Mutating an antibody Fv against HigB

The target was the mRNA interferase HigB, the RNA-cleaving toxin of a bacterial toxin–antitoxin pair.

Target sequence: MRILSRSTLRNFGETHPDASEALKTWYYEASHADWQSPVDVKSAHRNASIIANNRVVFNIKGNSYRLIVAIRYDIGIIFIRFIGTHAEYDKVDAETI

The starting antibody Fv had these heavy and light variable domains: VH: EVKLLESGPGLVQPSQTLSLTCTVSGFSLTTYAVSWVRQPPGKGLEWIAAIYSDDYKRYNSALKSRLSINRDTSKSQVFLKMNSLQTEDTAIYFCTRLENNKYFDYWGPGTMVTVSS VL: DIQMTQSPPSLSASLGDKVTITCQASQDLWNSVAWYQQKPGKAPRQLIRYANELELGTPSRFSGSGSGRDFSFSISNVASEDIASYYCLQDDDQWTFGAGTKLEIK

The two are predicted to dock like this:
């Protein structure tokens, strides 16, 4: 799938070096994936949270970081909406960010 | 067999609007995204714009203010318009199909556009 | 805003040589680089995706390597049909090609 954008994840990994390898692993898997529905996402990522507005919350490096994406399954695009610590995640609305 | 074919005016004057058409066959515009890429004579490739199977549109940020991409799925056609042409817009213009929405797998032969007084 | 610096701009080789082309990115691309071949008077063709994964139908004498900012593309046992220009491509927010490398046979 196409991810918009890798730079958002890279910039976060530069300021949070312990997240960098986990983000690269997630990016590689998602880039090669052909997820057609939330079921496919849950099959690949059991701990992912499927939420409203075509959004998914991934755990990155265990529970250290949260990645919020919006997925347009019909066109094969994943939009990066948020990447941050658990504490930062608690301050955002995952459905609207 | 997958085919793409560009058509355009050939010669245009500065400040005019370029209108290009890509006619596709062997696949549906409701299934695959199509993109425009240009190549100035003797130079490299530059991505211009893409239109996705659900009419979602993307533009090169440096050119976005001058660009419009549209389609007619019933005619299997994609259209590119570029306003305010300059001599540096002289190039071969290709239309191409997106593979997995990331990479360009099929290309047309290209159409030459010359911007000159 | 990602720059792709491709070198050399041109390359002359003998049949059977190994040649190497490089691309350097202005930012870490991880492995998100593709390589394209454009034969004279033809449209480009994708040869490699994800830095080192050969497309179906790409001869095994073509290879790619690298990650981060530094990427290489190699042709082993150069043949006359390999006369072309070669381009790296990155696909971050938008697509950016390298300036290209023209391969000629001497």
């Amino acid at each position: 799938m196409r991810i918009l954008s890798r730079s958002t994840l890279r910039n976060f990994g530069e300021t949070h070096p312990d997240a960098s390898e986990a983000l690269k692993t997630w990016y590689y898997e998602a880039s090669h994936a052909d997820w057609q529905s939330p079921v496919d996402v849950k099959s690949a990522h059991r701990n992912a949270s499927i939420i409203a507005n075509n959004r998914v919350v991934f755990n990155i490096k265990g529970n250290s970081y949260r990645l919020i994406v919006a997925i347009r399954y019909d066109i094969g695009i994943i939009f990066i909406r948020f990447i941050g610590t658990h504490a930062e995640y608690d301050k955002v609305d995952a459905e609207t960010i | 067999e997958v085919k793409l074919l560009e058509s355009g005016p050939g010669l245009v004057q500065p400040s005019q609007t370029l209108s290009l058409t890509c006619t596709v066959s062997g696949f549906s515009l409701t299934t695959y995204a199509v993109s425009w890429v240009r190549q100035p004579p003797g130079k490299g490739l530059e991505w211009i714009a893409a239109i996705y199977s659900d009419d979602y549109k993307r533009y090169n940020s440096a050119l976005k203010s001058r660009l419009s991409i549209n389609r007619d799925t019933s005619k299997s056609q994609v259209f590119l318009k570029m306003n305010s042409l300059q001599t540096e817009d002289t190039a071969i213009y290709f239309c191409t199909r997106l593979e997995n929405n990331k990479y360009f797998d099929y290309w047309g032969p290209g159409t030459m556009v010359t911007v000159s007084s | 805003d990602i720059q792709m610096t491709q070198s050399p701009p041109s390359l002359s080789a003998s049949l059977g040589d190994k040649v190497t082309i490089t691309c350097q990115a202005s930012q870490d691309l991880w492995n998100s680089v593709a390589w394209y071949q454009q034969k004279p008077g033809k449209a480009p063709r994708q040869l490699i995706r994800y830095a080192n994964e050969l497309e179906l139908g790409t001869p095994s004498r073509f290879s790619g390597s690298g990650s981060g900012r530094d990427f290489s593309f190699s042709i082993s046992n150069v043949a006359s049909e390999d006369i072309a220009s070669y381009y790296c491509l990155q696909d971050d927010d938008q697509w950016t090609f390298g300036a290209g490398t023209k391969l000629e046979i001497k």

Residues are numbered sequentially along each chain, not by an antibody convention. Antibody residues are labelled heavy or light, and the rest belong to HigB.

The site had two neighbouring parts. The light chain faced a helical surface bearing Arg6, Arg10, Lys24, Tyr27, Tyr28 and His32. The heavy chain covered Ile75, Ile77 and Phe79, a hydrophobic patch on a loop and strand flanked by Arg72 and Asp74. Both chains reached Arg2. All structures and binding changes described here were computed, and none was measured in the lab. Each step was made on the running best and compared with it.

Step 1. Heavy S53G left predicted binding essentially unchanged. Heavy Ser53, in CDR-H2, had only grazed Asp74 and Ile75, and glycine still grazed Ile75. The hydroxyl apparently contributed little, and the starting design remained the running best.

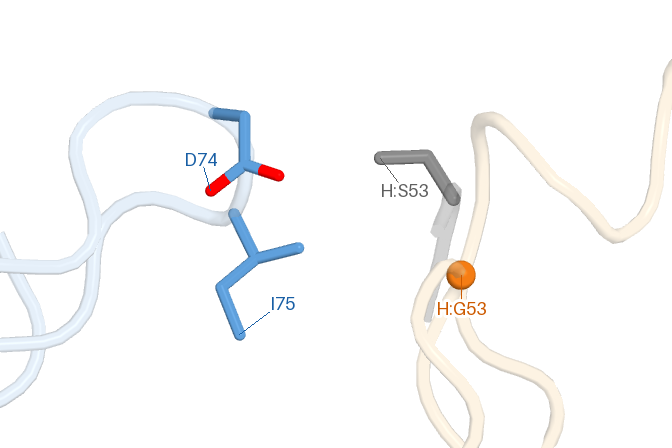
Heavy S53G beside Asp74 and Ile75, with the old side chain in gray, the new one in orange and target residues in blue. Only one of the repeated predictions is pictured each time, with dashes for its possible hydrogen bonds; the text follows the consensus of the predictions, so the two can differ.

Step 2. Heavy K102R and light D28A together came out behind in the prediction. In CDR-H3, arginine lay against Arg2 much as lysine had. In CDR-L1, alanine kept the backbone hydrogen bond to Arg10 but lost the aspartate's packing against it, and light Gln27 also stopped packing there. Removing an acid beside a basic surface was a plausible cost, but the two mutations could not be separated. Neither was kept.

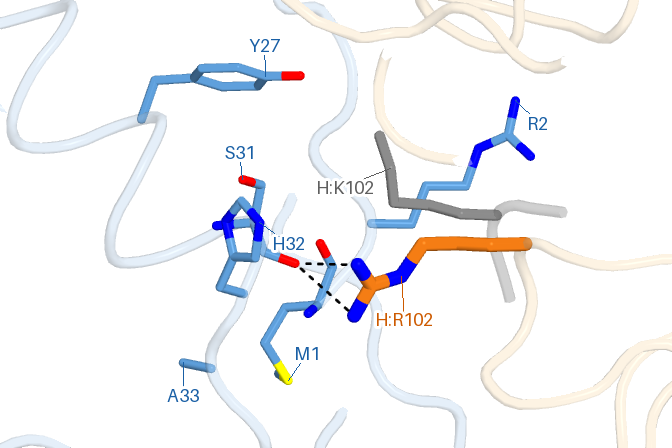
Heavy K102R, shown with target Met1, Arg2, Tyr27, Ser31, His32 and Ala33.

Step 3. With heavy Y32S and D54G, predicted binding improved. Heavy position 32, in CDR-H1, made no stable contact as either residue. Heavy Asp54, in CDR-H2, had formed a salt bridge with Arg72 and packed on Ile75, but it also sat near the like charge of Asp74. Glycine only brushed these residues. Relief of that repulsion may have outweighed the lost salt bridge, although neither mutation was tested alone. Both were carried forward in the new running best.

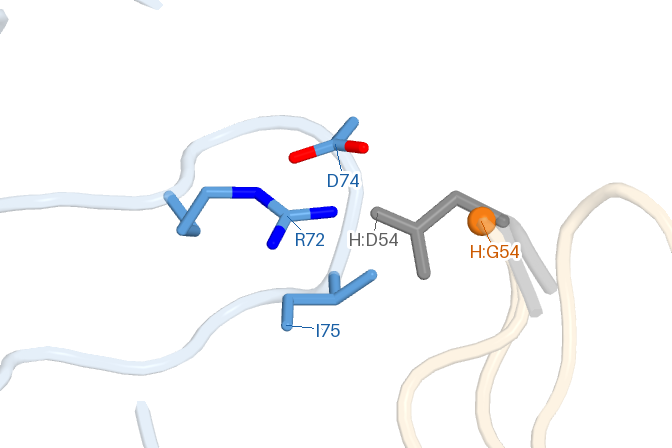
Heavy D54G near target Arg72, Asp74 and Ile75.

Step 4. Heavy Y52F made no real difference to predicted binding and was not kept. The CDR-H2 tyrosine had packed on Ile75 and Ile77, while phenylalanine packed on Ile77 and Arg2. Either ring seemed to suit the edge of the hydrophobic patch, so the hydroxyl looked dispensable.

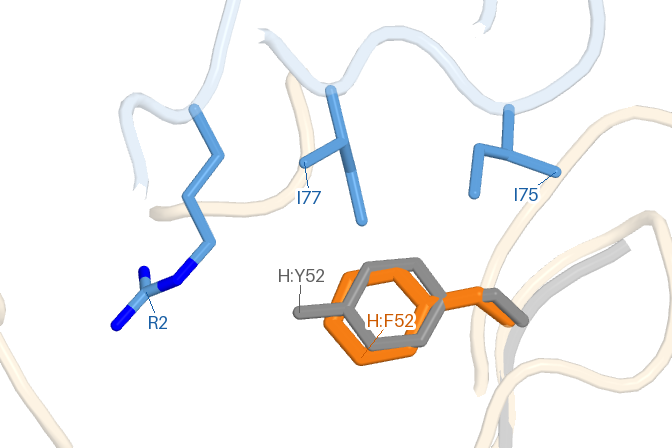
Heavy Y52F with target Arg2, Ile75 and Ile77.

Step 5. Combining heavy S53Y with light Q27R reduced predicted binding. Heavy Ser53, which in the running best hydrogen-bonded to the Asp74 backbone, gave way to a tyrosine that packed on Asp74 and Ile75 and bonded to Arg72 through its own backbone. In CDR-L1, light Gln27 had hydrogen-bonded to Arg10 and packed against it, and arginine replaced those contacts with a close approach of like charges. That repulsion was the more obvious suspect, though the tyrosine could not be cleared. The pair was dropped.

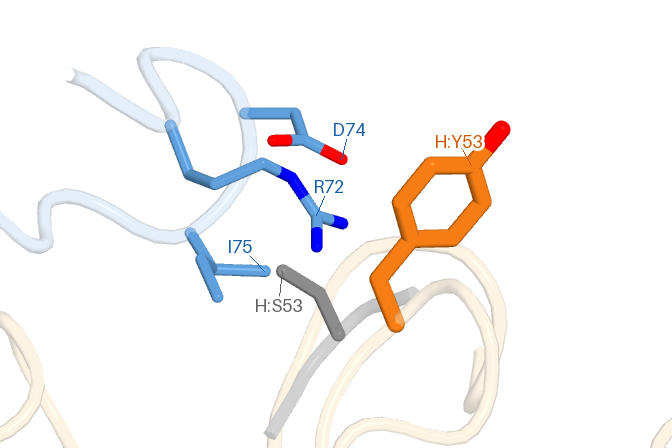
Heavy S53Y alongside target Arg72, Asp74 and Ile75.

Step 6. Light D92T came out behind the running best in the prediction. Light Asp92, in CDR-L3, had made a salt bridge with Arg6, hydrogen bonds to the backbone of Arg6 and Ser7, and a bond from its own backbone to Arg2. Threonine retained only packing on Arg6. A neutral side chain was probably a poor match for this arginine-rich spot, and the aspartate stayed.

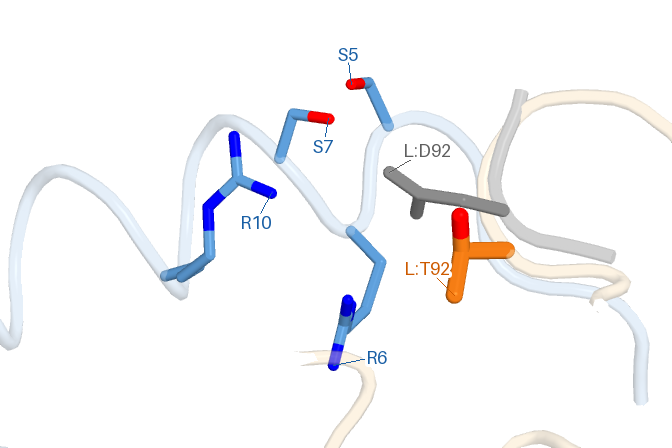
Light D92T with target Ser5, Arg6, Ser7 and Arg10.

Step 7. Predicted binding was about the same with light D93T. Light Asp93 had bonded to Arg2 through its backbone, whereas threonine only skimmed Arg2, Leu4 and Ser5. Nearby, light Asp91 gained a salt bridge with Arg6, which may have compensated. At this stage the acid seemed less important here than at light 92. The mutation was not adopted.

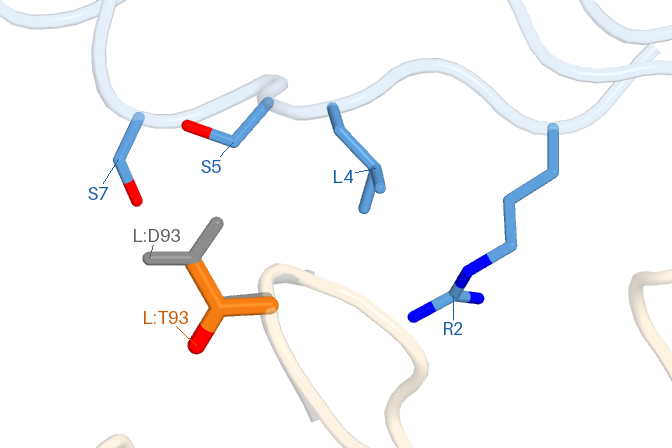
Light D93T near target Arg2, Leu4, Ser5 and Ser7.

Step 8. Heavy Y52E with light Y50S sharply reduced predicted binding. Heavy Tyr52 had rested on Ile75 and Ile77, and light Tyr50, in CDR-L2, had packed on His32 and hydrogen-bonded to the Ser31 backbone. The variant could not be placed reliably on the target, so its contacts were unknown. A charge against the isoleucines and the loss of a ring beside His32 could each have been costly. Both tyrosines were retained.

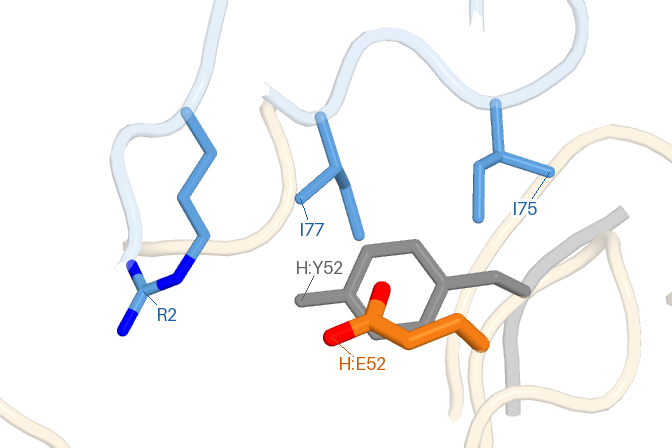
Heavy Y52E with target Arg2, Ile75 and Ile77.

Step 9. Light D92E finished about level in the prediction. Glutamate lost the aspartate's hydrogen bonds to Arg2, Arg6 and Ser7, but it packed on Arg6 and Ser7 and formed salt bridges with both Arg6 and Arg10. Since threonine had lost the same hydrogen bonds and fared worse, negative charge seemed to be the main requirement here. The running best kept its aspartate.

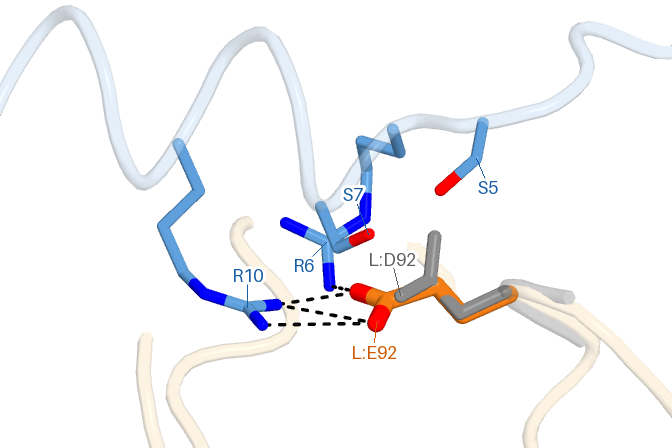
Light D92E among target Ser5, Arg6, Ser7 and Arg10.

Step 10. Heavy Y56R came out far behind in the prediction and was discarded. This CDR-H2 tyrosine had lain across Ile75, Ile77 and Phe79, and with arginine no dependable binding pose emerged. A flexible, charged side chain was presumably a poor cover for that nonpolar surface, particularly with Arg72 nearby.

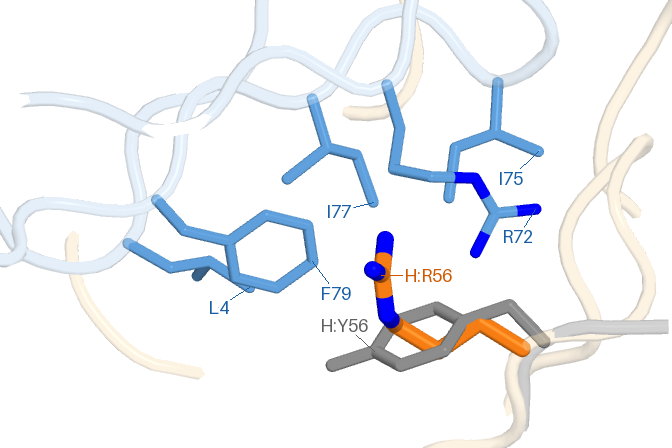
Heavy Y56R laid onto the earlier design's pose, with target Leu4, Arg72, Ile75, Ile77 and Phe79.

Step 11. Predicted binding was reduced by heavy N101V together with light D91G. Heavy Asn101, in CDR-H3, had hydrogen-bonded to the Ile75 backbone, and valine, which lacks a polar group, made no lasting contact. In CDR-L3, glycine preserved the backbone bond to Arg2 but removed an acid from a basic neighbourhood. Either change could have caused the drop, and neither was carried forward.

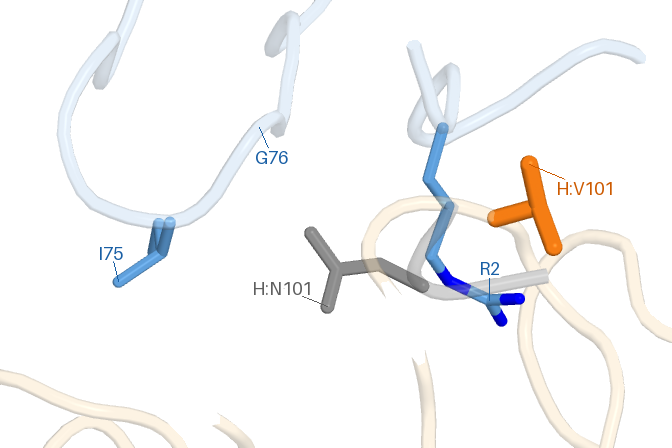
Heavy N101V near target Arg2, Ile75 and Gly76.

Step 12. Light D28E left predicted binding effectively unchanged. Like aspartate, glutamate packed on Arg10 and bonded to Arg6 through its backbone. Light Glu53 lost a hydrogen bond to Tyr28 at no evident cost. Either acid appeared to fit, and the running best stood.

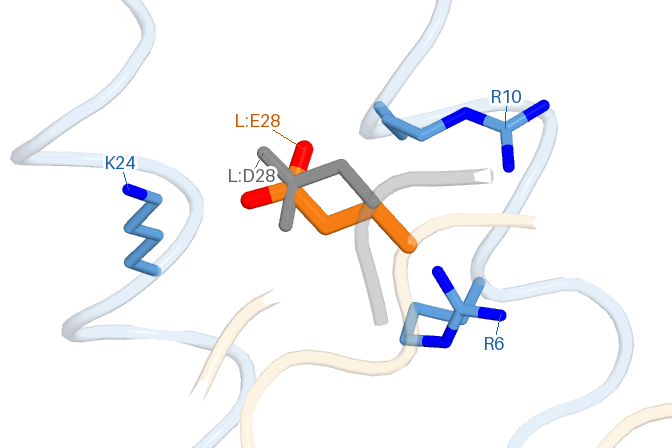
Light D28E with target Arg6, Arg10 and Lys24.

Step 13. Light W30I greatly improved predicted binding. The CDR-L1 tryptophan had packed on Arg6, Leu9, Arg10, Leu23, Lys24 and Tyr27, whereas isoleucine touched only Arg6, Lys24 and Tyr27. Contacts shifted elsewhere too: light Asp28 gained a salt bridge with Lys24, heavy Arg58 packed on Leu4, and the heavy Asn101 backbone bonded to Arg2. Hydrogen bonds from heavy Ser53, light Gln27 and the light Asp28 backbone were lost. The bulky indole may have kept the Fv from seating well, while a smaller hydrophobic side chain let it settle. This variant became the running best.

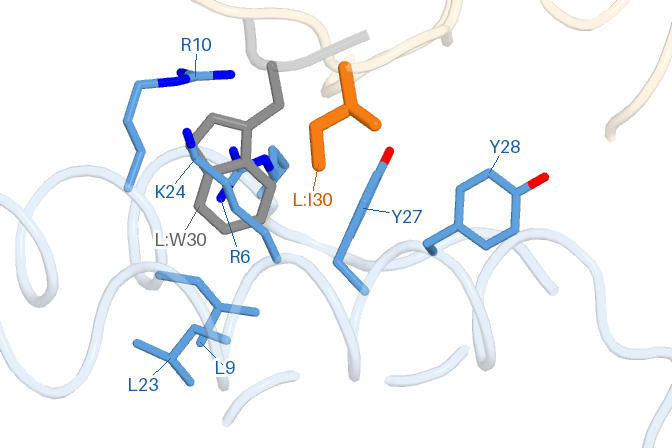
Light W30I against target Arg6, Leu9, Arg10, Leu23, Lys24, Tyr27 and Tyr28.

Step 14. Light Y50H fell behind in the prediction. Histidine still packed on His32 and added a hydrogen bond to it, but lost the tyrosine's bond to the Ser31 backbone. Farther away, heavy Asn101 let go of Arg2, and light Asp93 lost a bond to the Ser7 backbone. The tyrosine's longer reach may have helped hold the Fv in position, and it was kept.

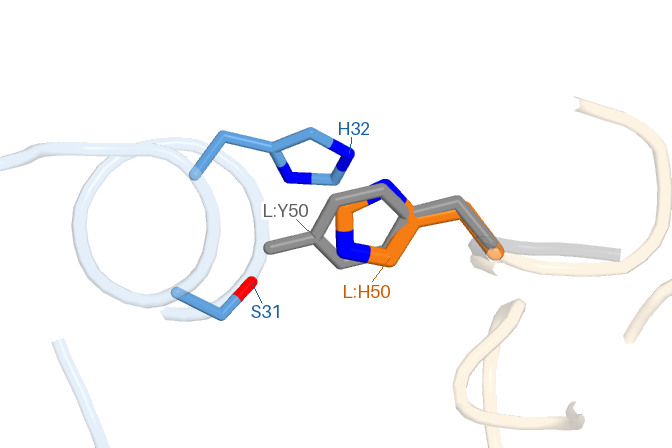
Light Y50H beside target Ser31 and His32.

Step 15. Light N31D came out ahead in the prediction. Light Asn31, in CDR-L1, had packed on Tyr28, and aspartate preserved that contact while adding a hydrogen bond to His32. A carboxylate is a good partner for histidine, so the gain probably came from adding a polar contact without changing shape. The mutation joined the running best.

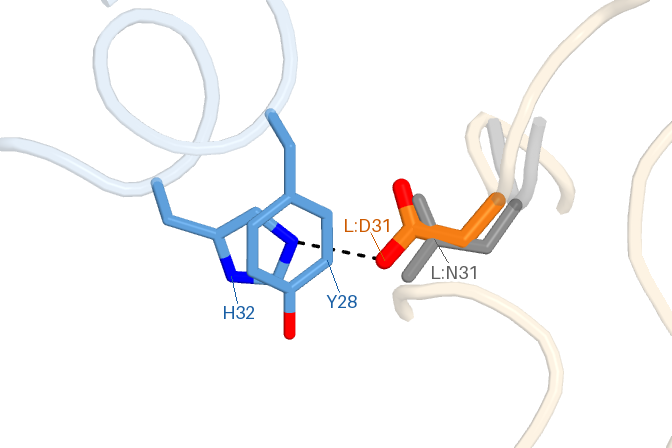
Light N31D with target Tyr28 and His32.

Step 16. Heavy T30S with heavy S53G gave no appreciable change in predicted binding. Heavy position 30, in CDR-H1, had no persistent contact before or after. At heavy 53, serine had brushed Asp74 and Ile75, and glycine brushed Arg72 and Ile75. Both positions appeared peripheral, consistent with step 1, and neither mutation was kept.

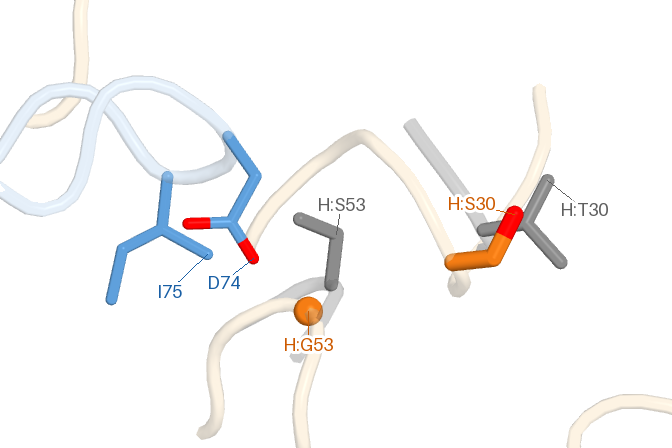
Heavy S53G and T30S, shown with target Asp74 and Ile75.

The best design overall came from step 15 and carried heavy Y32S and D54G with light W30I and N31D. Its predicted binding was greatly improved over the start, and its interface was modelled with confidence.

Final sequences: VH: EVKLLESGPGLVQPSQTLSLTCTVSGFSLTTSAVSWVRQPPGKGLEWIAAIYSGDYKRYNSALKSRLSINRDTSKSQVFLKMNSLQTEDTAIYFCTRLENNKYFDYWGPGTMVTVSS VL: DIQMTQSPPSLSASLGDKVTITCQASQDLIDSVAWYQQKPGKAPRQLIRYANELELGTPSRFSGSGSGRDFSFSISNVASEDIASYYCLQDDDQWTFGAGTKLEIK

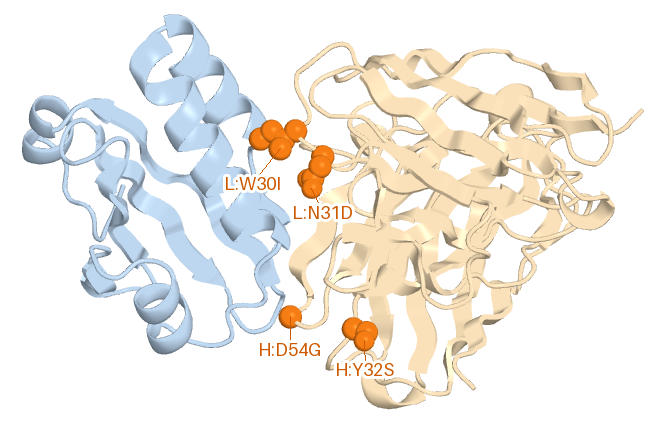
The whole final complex, with the target in pale blue, the Fv in pale orange and side chains that differ from the start as orange spheres.

On the heavy side, the predictions favored aromatic cover for Ile75, Ile77 and Phe79, with tyrosine at heavy 56 and tyrosine or phenylalanine at heavy 52. Less certainly, because they were tested only in pairs, they favored glycine at heavy 54 beside Asp74 and asparagine at heavy 101 to bond with the Ile75 backbone.

On the light side, they favored a compact hydrophobic residue at light 30 against Arg6, Lys24 and Tyr27, aspartate at light 31 for His32, and tyrosine at light 50 to reach the Ser31 backbone. They also favored an acid at light 92 by Arg6 and Arg10, and probably another at light 28, which paired with Lys24 in the final model.

The predictions argued against charges on the hydrophobic patch, tryptophan at light 30, a neutral residue at light 92 and, more tentatively, a positive charge facing Arg10. More contacts did not always mean better predicted binding: the one large gain came from a smaller side chain that touched less of the target.